The target was an endonuclease domain-containing protein from unclassified Candidatus Gracilibacteria, possibly a single domain of it.

Target sequence: MIVPDIIKQAARDLRKNMTPAEKNLWEYIKSGKLEGKNFLKQKPIFMFEEDSGFPGYVIADFICLEYKLIIEIDGNIHYTPEVLELDLYKQEMLLEKGFTVLRFRNEEILNNIDKVLSKIAASFL

Starting minibinder sequence: KIKKKHLYLLIQAMPFIKIVKNLGFEKYLKNNKELSKDYKYLIKNYEKLFKEYEYLKKNPPSKEELEEFDKKMEEFKKVKKKLYKALEEWVKEQ

Modelled complex:
């Protein structure tokens, strides 16, 4: 599947402009540092087609393709109940595609990295 | 019956907004009155439309209620399509 240019560009920009939490986590999981697993950053994943012409991709903050594990870093603490429920529908659709999604807050990654890494490693079965 | 394709448009609202912000397109939109209005409409309305979607899923709508909601979603889709097309052209110019 060819990833649309807009999605490729967004992924490149995200890789260039990683947040402090993204940079911190990457230092612990890059180059097989976490149990030899290969992670990619800012990976486009096809979700579904929608009628608006928007290509139905999401960009995973981190992904381990071998285990179909997506890691999402959530810095937005102003989620309404509606936004949270929409996000749960997105997770359900990713689960239907065989992905597991782990979500962490910026603060967990910046202040409690050992616990974050333990939770990630636990999903390797 | 409430259409699942509406849910897809709503699920993708936040990912679309994230892309708009990440690419710097939001700053460009502030200088275009029509597109700025469309973007504000999208931001203000996707949560409301999702709330209504969930209500109608739980409370089977009359034919009239369903038609009214379909019209709202068609308008939302048109606005999103216009914004995506503008984003596409803007990226080509960068």
């Amino acid at each position: 599947m060819i990833v649309p240019d807009i999605i490729k560009q967004a992924a490149r920009d995200l890789r260039k402009n990683m947040t402090p939490a993204e940079k911190n986590l990457w230092e612990y999981i890059k180059s097989g540092k976490l149990e030899g697993k290969n992670f990619l950053k800012q990976k486009p994943i096809f979700m579904f087609e929608e009628d608006s012409g928007f290509p139905g991709y999401v960009i995973a903050d981190f992904i381990c393709l071998e285990y179909k594990l997506i890691i999402e870093i959530d810095g937005n603490i102003h989620y309404t109940p509606e936004v949270l429920e929409l996000d749960l529908y997105k997770q359900e659709m990713l689960l239907e595609k065989g992905f597991t999604v782990l979500r962490f807050r910026n603060e967990e990654i910046l202040n409690n990295i050992d616990k974050v890494l333990s939770k990630i490693a636990a999903s390797f079965l | 019956k409430i259409k699942k394709k509406h849910l897809y448009l709503l699920i993708q609202a936040m990912p679309f907004i994230k892309i708009v912000k990440n690419l710097g397109f939001e700053k460009y939109l502030k200088n275009n009155k029509e597109l700025s209005k469309d973007y504000k409409y999208l931001i203000k309305n996707y949560e409301k439309l999702f709330k209504e979607y969930e209500y109608l899923k739980k409370n089977p709508p009359s034919k009239e209620e369903l038609e009214e909601f379909d019209k709202k979603m068609e308008e939302f889709k048109k606005v999103k399509k216009k914004l995506y097309k503008a984003l596409e052209e803007w990226v080509k110019e960068q």

All structures and binding changes here were computed rather than measured, with each variant judged by a structure prediction model's score for its interface.

## Candidate 1: Lys80Asp

The predicted effect of Lys80Asp was strongly negative. In the binder's fourth helix, Lys80 had formed a salt bridge with target Glu50 and touched target Ser52 and Phe54. The variant could not be placed reliably, perhaps because aspartate brought a negative charge to an already acidic target loop.

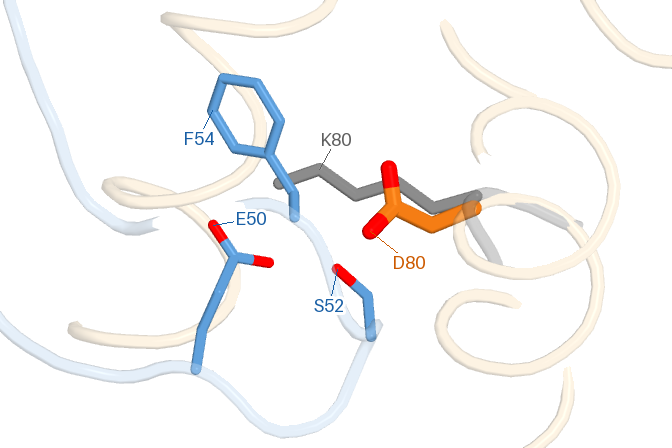
Lys80Asp laid onto the earlier pose near target Glu50, Ser52 and Phe54, with the old side chain gray, the new one orange and target residues blue. Each close-up shows one of several predicted models, with close polar atoms joined by dashes; a bond that most other predictions lack is treated as absent in the text.

## Candidate 2: Tyr8Arg

Tyr8Arg was superior by the score and became the baseline. Tyrosine, in the binder's first helix, had rested against target Phe48 and Met93. Arginine gave up Met93, kept Phe48 and added a hydrogen bond to the backbone of target Glu49. Its long, positively charged side chain plausibly suited a spot where an aromatic ring adjoins acidic residues.

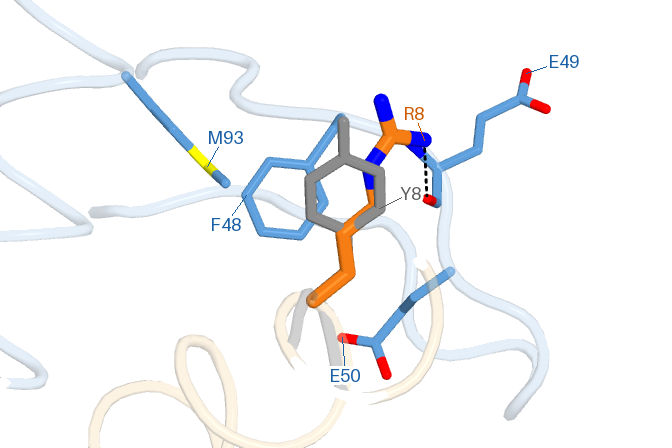
Tyr8Arg with target Phe48, Glu49, Glu50 and Met93.

## Candidate 3: Glu54Phe

Glu54Phe proved far inferior by the score. Glu54, in the binder's third helix, had hydrogen-bonded to target Tyr89 despite lying near the like charge of target Glu85. Phenylalanine cannot make that bond, which may explain why no dependable binding arrangement emerged.

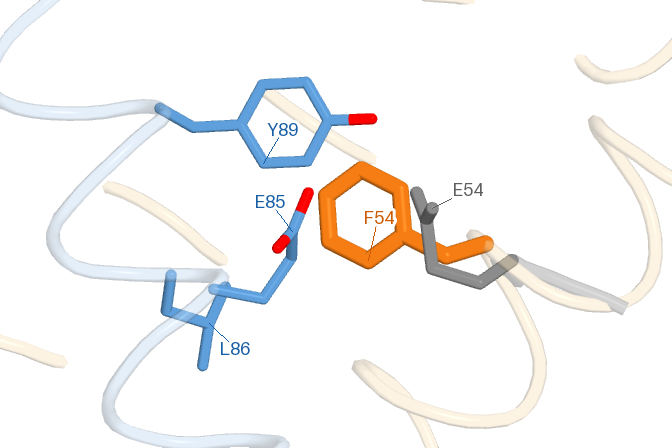
Glu54Phe laid onto the earlier pose near target Glu85, Leu86 and Tyr89.

## Candidate 4: Tyr46Leu

Tyr46Leu had a large negative predicted effect. The tyrosine, also in the third helix, had leaned on target Leu86, and with leucine the binder's placement became uncertain. A broad ring may be needed here, although one lost contact hardly explains so large a drop.

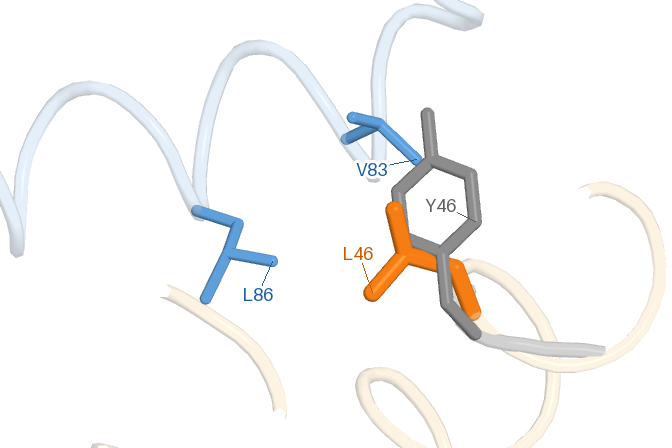
Tyr46Leu with target Val83 and Leu86.

## Candidate 5: Phe50Ala

By the score, Phe50Ala was inferior to the baseline. From the binder's third helix, the ring had spanned target Glu82, Glu85, Leu86 and Tyr89, whereas alanine reached only Glu82 and Leu86. Binder Tyr46 also lost target Leu86. New contacts from binder Leu10 and Glu54 apparently could not replace the missing surface.

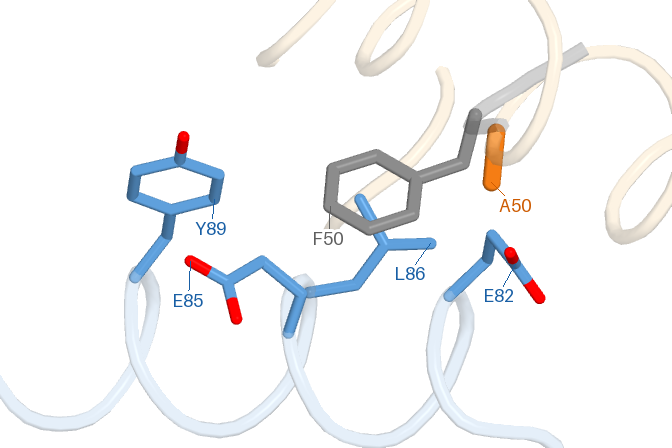
Phe50Ala with target Glu82, Glu85, Leu86 and Tyr89.

## Candidate 6: Glu47Asp

For Glu47Asp, the predicted effect was sharply negative. Glu47, in the third helix, had hydrogen-bonded to target Thr80 and touched target Glu82 and Val83. The variant found no convincing position on the target. Shortening the side chain may have left its charge awkwardly placed beside Glu82.

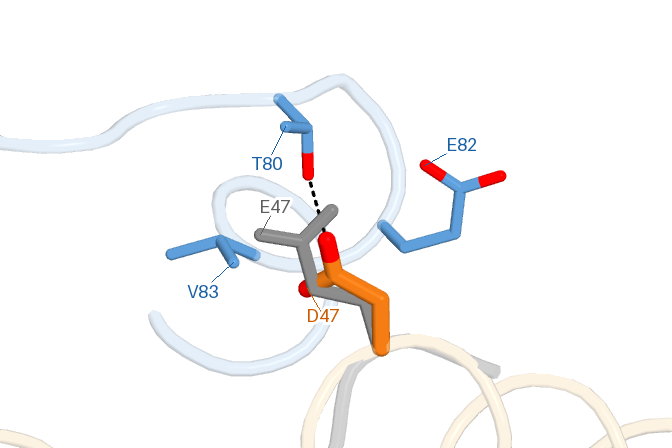
Glu47Asp with target Thr80, Glu82 and Val83.

## Candidate 7: Pro15Glu + Glu47Pro

Together, Pro15Glu + Glu47Pro had a positive predicted effect, and both were carried forward. In the binder's first helix, Glu15 kept proline's contact with target Val58 and added a salt bridge to target Lys90, though it lay near the acidic target Asp87. Pro47 touched only target Val83, surrendering the hydrogen bond to target Thr80 but removing the repulsion with target Glu82.

Elsewhere, binder Gln12 gained a hydrogen bond to the backbone of target Pro55, while binder Arg8 lost its own backbone bond. Neither edit could be credited alone, but the Thr80 bond was evidently dispensable in this combination.

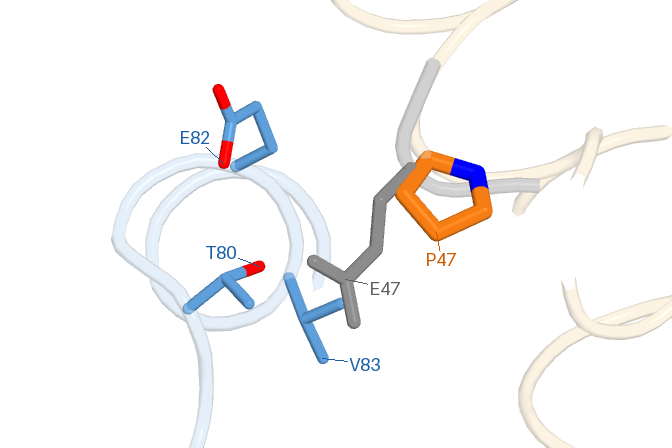
Glu47Pro with target Thr80, Glu82 and Val83.

## Candidate 8: Asn22Tyr + Lys77Leu

The pair Asn22Tyr + Lys77Leu was much inferior by the score. Tyr22, in the binder's first helix, simply retained asparagine's contact with target Leu14. In the fourth helix, Leu77 lost lysine's salt bridge to target Asp51 and only grazed target Ser52. Binder Gln12 also lost its backbone bond. The missing charge pair was a plausible cause, but neither edit was tested separately.

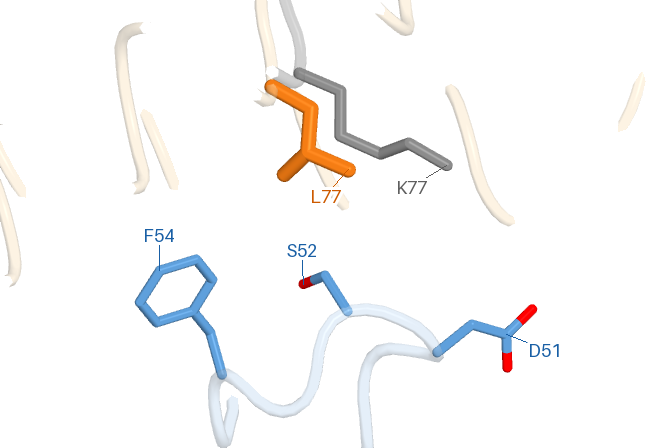
Lys77Leu with target Asp51, Ser52 and Phe54.

## Candidate 9: Val91Leu

Val91Leu gave a positive predicted effect and entered the baseline. Near the end of the binder's fourth helix, valine had made no consistent contact. Leucine reached target Gln9, Ala10 and Asp13, and its backbone hydrogen-bonded to Gln9. One extra carbon seemed enough to close the gap to this target helix.

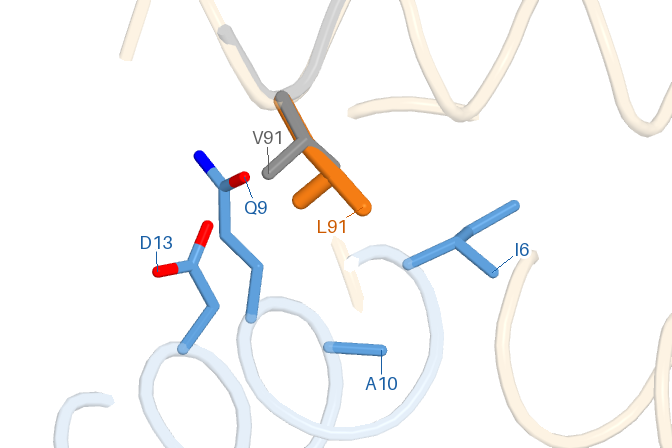
Val91Leu with target Ile6, Gln9, Ala10 and Asp13, the old binder laid onto the new pose.

## Candidate 10: Glu54Phe

Tried on the updated baseline, Glu54Phe again had a strongly negative predicted effect. This time the ring could be seen against target Tyr89, without glutamate's hydrogen bond. That bond appeared to be worth more than relieving the repulsion with target Glu85.

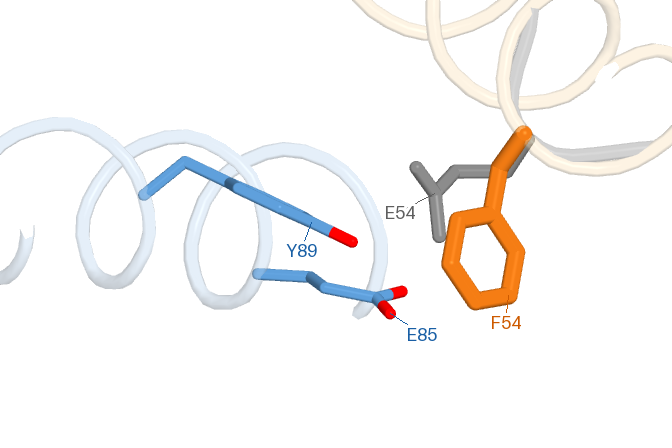
Glu54Phe with target Glu85 and Tyr89.

## Candidate 11: Asn31Lys

The predicted effect of Asn31Lys was essentially neutral, and the baseline stood. Neither side chain at this position in the binder's second helix made lasting contact with the target, so the added charge had no obvious partner.

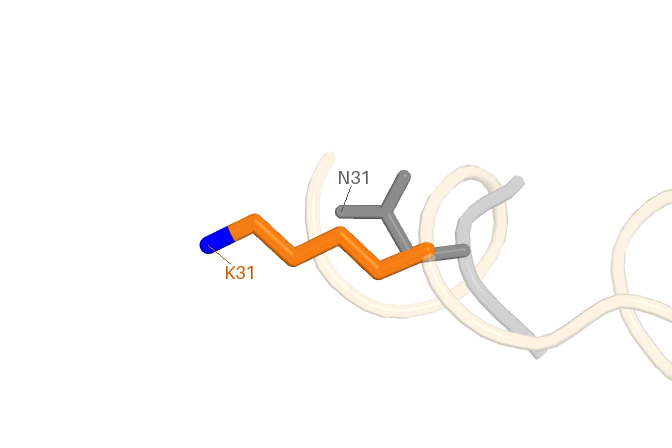
Asn31Lys, with no target residue close enough to draw.

## Candidate 12: Phe50Asn

Phe50Asn came out far inferior by the score. Asparagine hydrogen-bonded to the backbone of target Glu82 and touched target Leu86, but lost the ring's contacts with target Glu85 and Tyr89. Binder Ile11 also parted from Leu86. One polar bond seemed a poor substitute for broad nonpolar coverage.

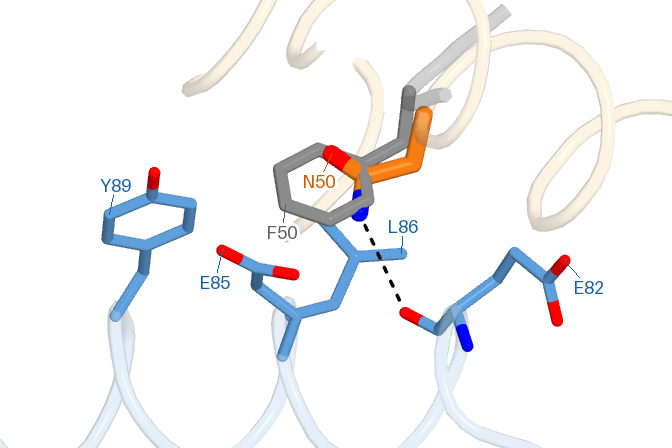
Phe50Asn with target Glu82, Glu85, Leu86 and Tyr89.

## Candidate 13: Glu88Tyr

With Glu88Tyr, the predicted effect was negative. Both side chains touched target Ile6 from the binder's fourth helix, so the ring added no new partner. Binder Lys18 gained a salt bridge to target Asp87 but also approached the like charge of target Arg103. These contacts did not clearly explain the decline.

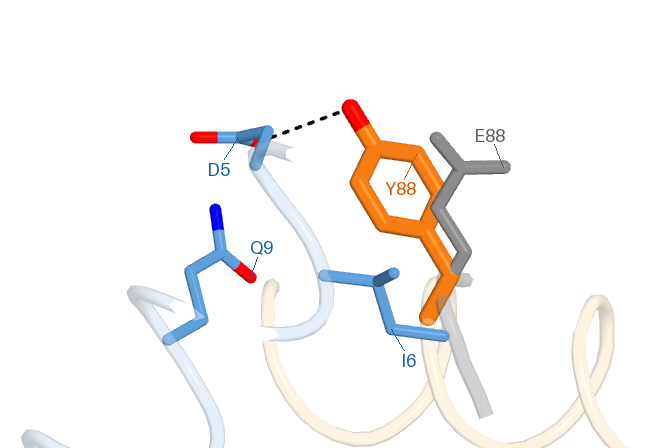
Glu88Tyr with target Asp5, Ile6 and Gln9.

## Candidate 14: Asn22Lys

The score rated Asn22Lys superior, making it the new baseline. Asparagine had only brushed target Leu14 and Asn17. Lysine lay against Leu14 and formed salt bridges with target Glu22 and Asp61. Its hydrocarbon stem and charged tip probably matched the nonpolar and acidic parts of this site, respectively.

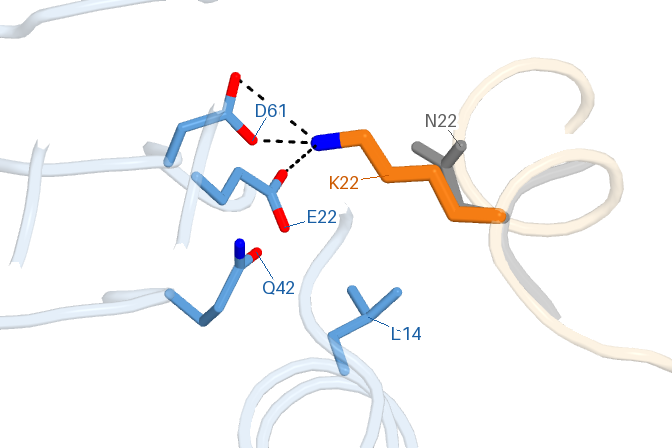
Binder edit Asn22Lys with target Leu14, Glu22, Gln42 and Asp61.

## Candidate 15: Lys80Leu

Lys80Leu was about level with the baseline by the score and was not kept. Leucine traded the salt bridge with target Glu50 for contact with target Phe54, which binder Gln12 now also reached. Position 80 thus did not require a positive charge, suggesting that the earlier aspartate suffered from repulsion or from offering little nonpolar surface.

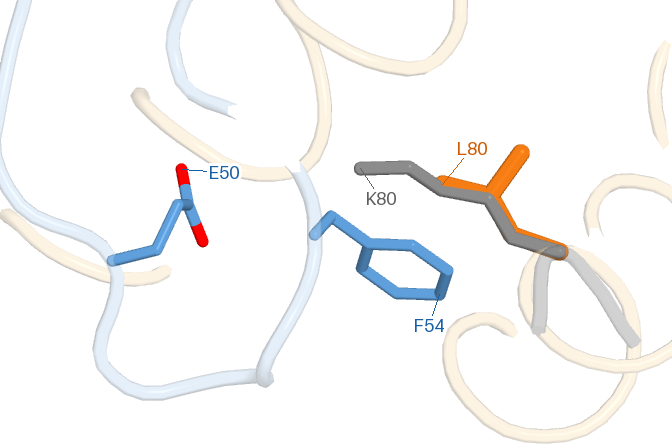
Lys80Leu with target Glu50 and Phe54.

## Candidate 16: Phe50Ser

Phe50Ser produced a negative predicted effect. Like asparagine, serine bonded to the backbone of target Glu82 and touched target Leu86 while losing target Glu85 and Tyr89. Neighboring binder Lys51 also lost its salt bridge to Glu82. Again, a small side chain seemed unable to cover this helix face.

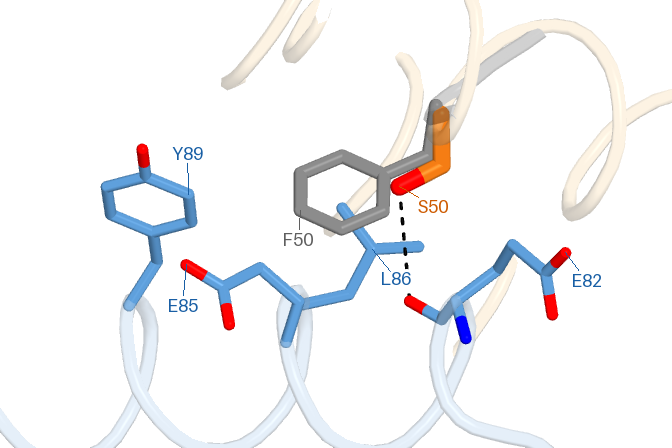
Phe50Ser with target Glu82, Glu85, Leu86 and Tyr89.

## Candidate 17: Ile11Val + Leu91Val

Ile11Val + Leu91Val was inferior by the score. In the binder's first helix, Val11 still touched target Leu86, Lys90 and Met93 but lost isoleucine's contacts with target Phe48 and Tyr89. Val91 kept target Gln9 but lost Ala10. Undoing the earlier gain at position 91 probably contributed, leaving the cost of Ile11Val alone unknown.

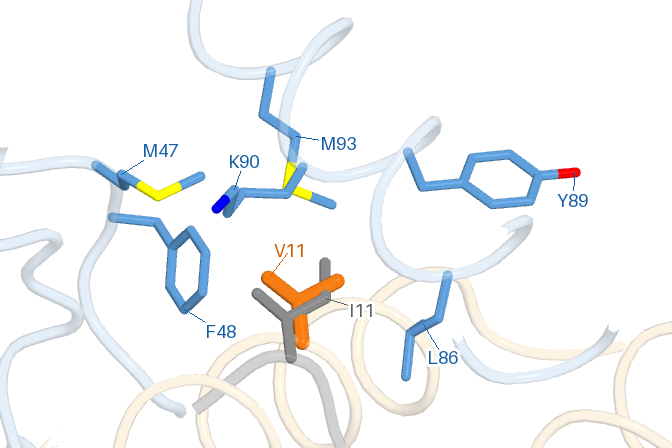
Ile11Val with target Met47, Phe48, Leu86, Tyr89, Lys90 and Met93.

## Candidate 18: Phe50Arg

A large negative predicted effect followed Phe50Arg. Of the ring's partners, arginine retained only target Leu86, and it formed no salt bridge with target Glu82 or Glu85. Binder Ile11 also lost target Tyr89. Despite its acidic rim, this site appeared to favor a flat, nonpolar side chain.

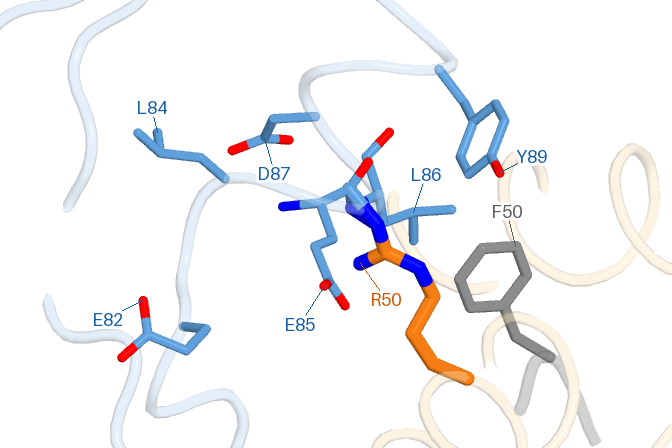
Phe50Arg with target Glu82, Glu85, Leu86 and Tyr89.

## The final design and what the target wants

The best design was candidate 14, carrying Tyr8Arg + Pro15Glu + Asn22Lys + Glu47Pro + Val91Leu. It was far superior to the start by the score, and its interface was predicted with confidence.

Final sequence: KIKKKHLRLLIQAMEFIKIVKKLGFEKYLKNNKELSKDYKYLIKNYPKLFKEYEYLKKNPPSKEELEEFDKKMEEFKKVKKKLYKALEEWLKEQ

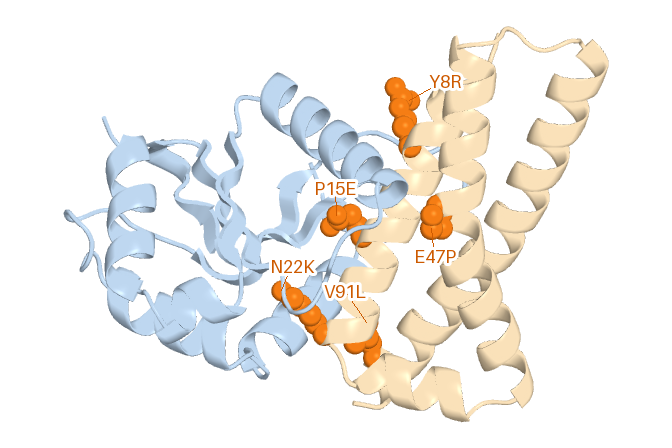
The final complex, with the target pale blue, the binder pale orange and side chains that differ from the start as orange spheres.

The predictions favored substantial nonpolar coverage of the target helix bearing Leu86 and Tyr89, supplied by binder Phe50, Tyr46 and probably Ile11. On the target's first helix, they favored the reach of binder Leu91 over valine.

Around these contacts, they favored well-placed polar groups: binder Glu54 bonding to target Tyr89, Lys22 pairing with target Glu22 and Asp61, and Arg8 beside target Phe48. Binder Glu15, facing target Lys90, and Pro47, against target Val83, were supported only as a pair. Binder position 80 accepted lysine or leucine.

The binder changes to avoid, by these predictions, were small, polar or charged residues at 50, leucine at 46, phenylalanine at 54, tyrosine at 88, the combination of Tyr22 and Leu77, and aspartate at 47 or 80, where it would face the target's own acids.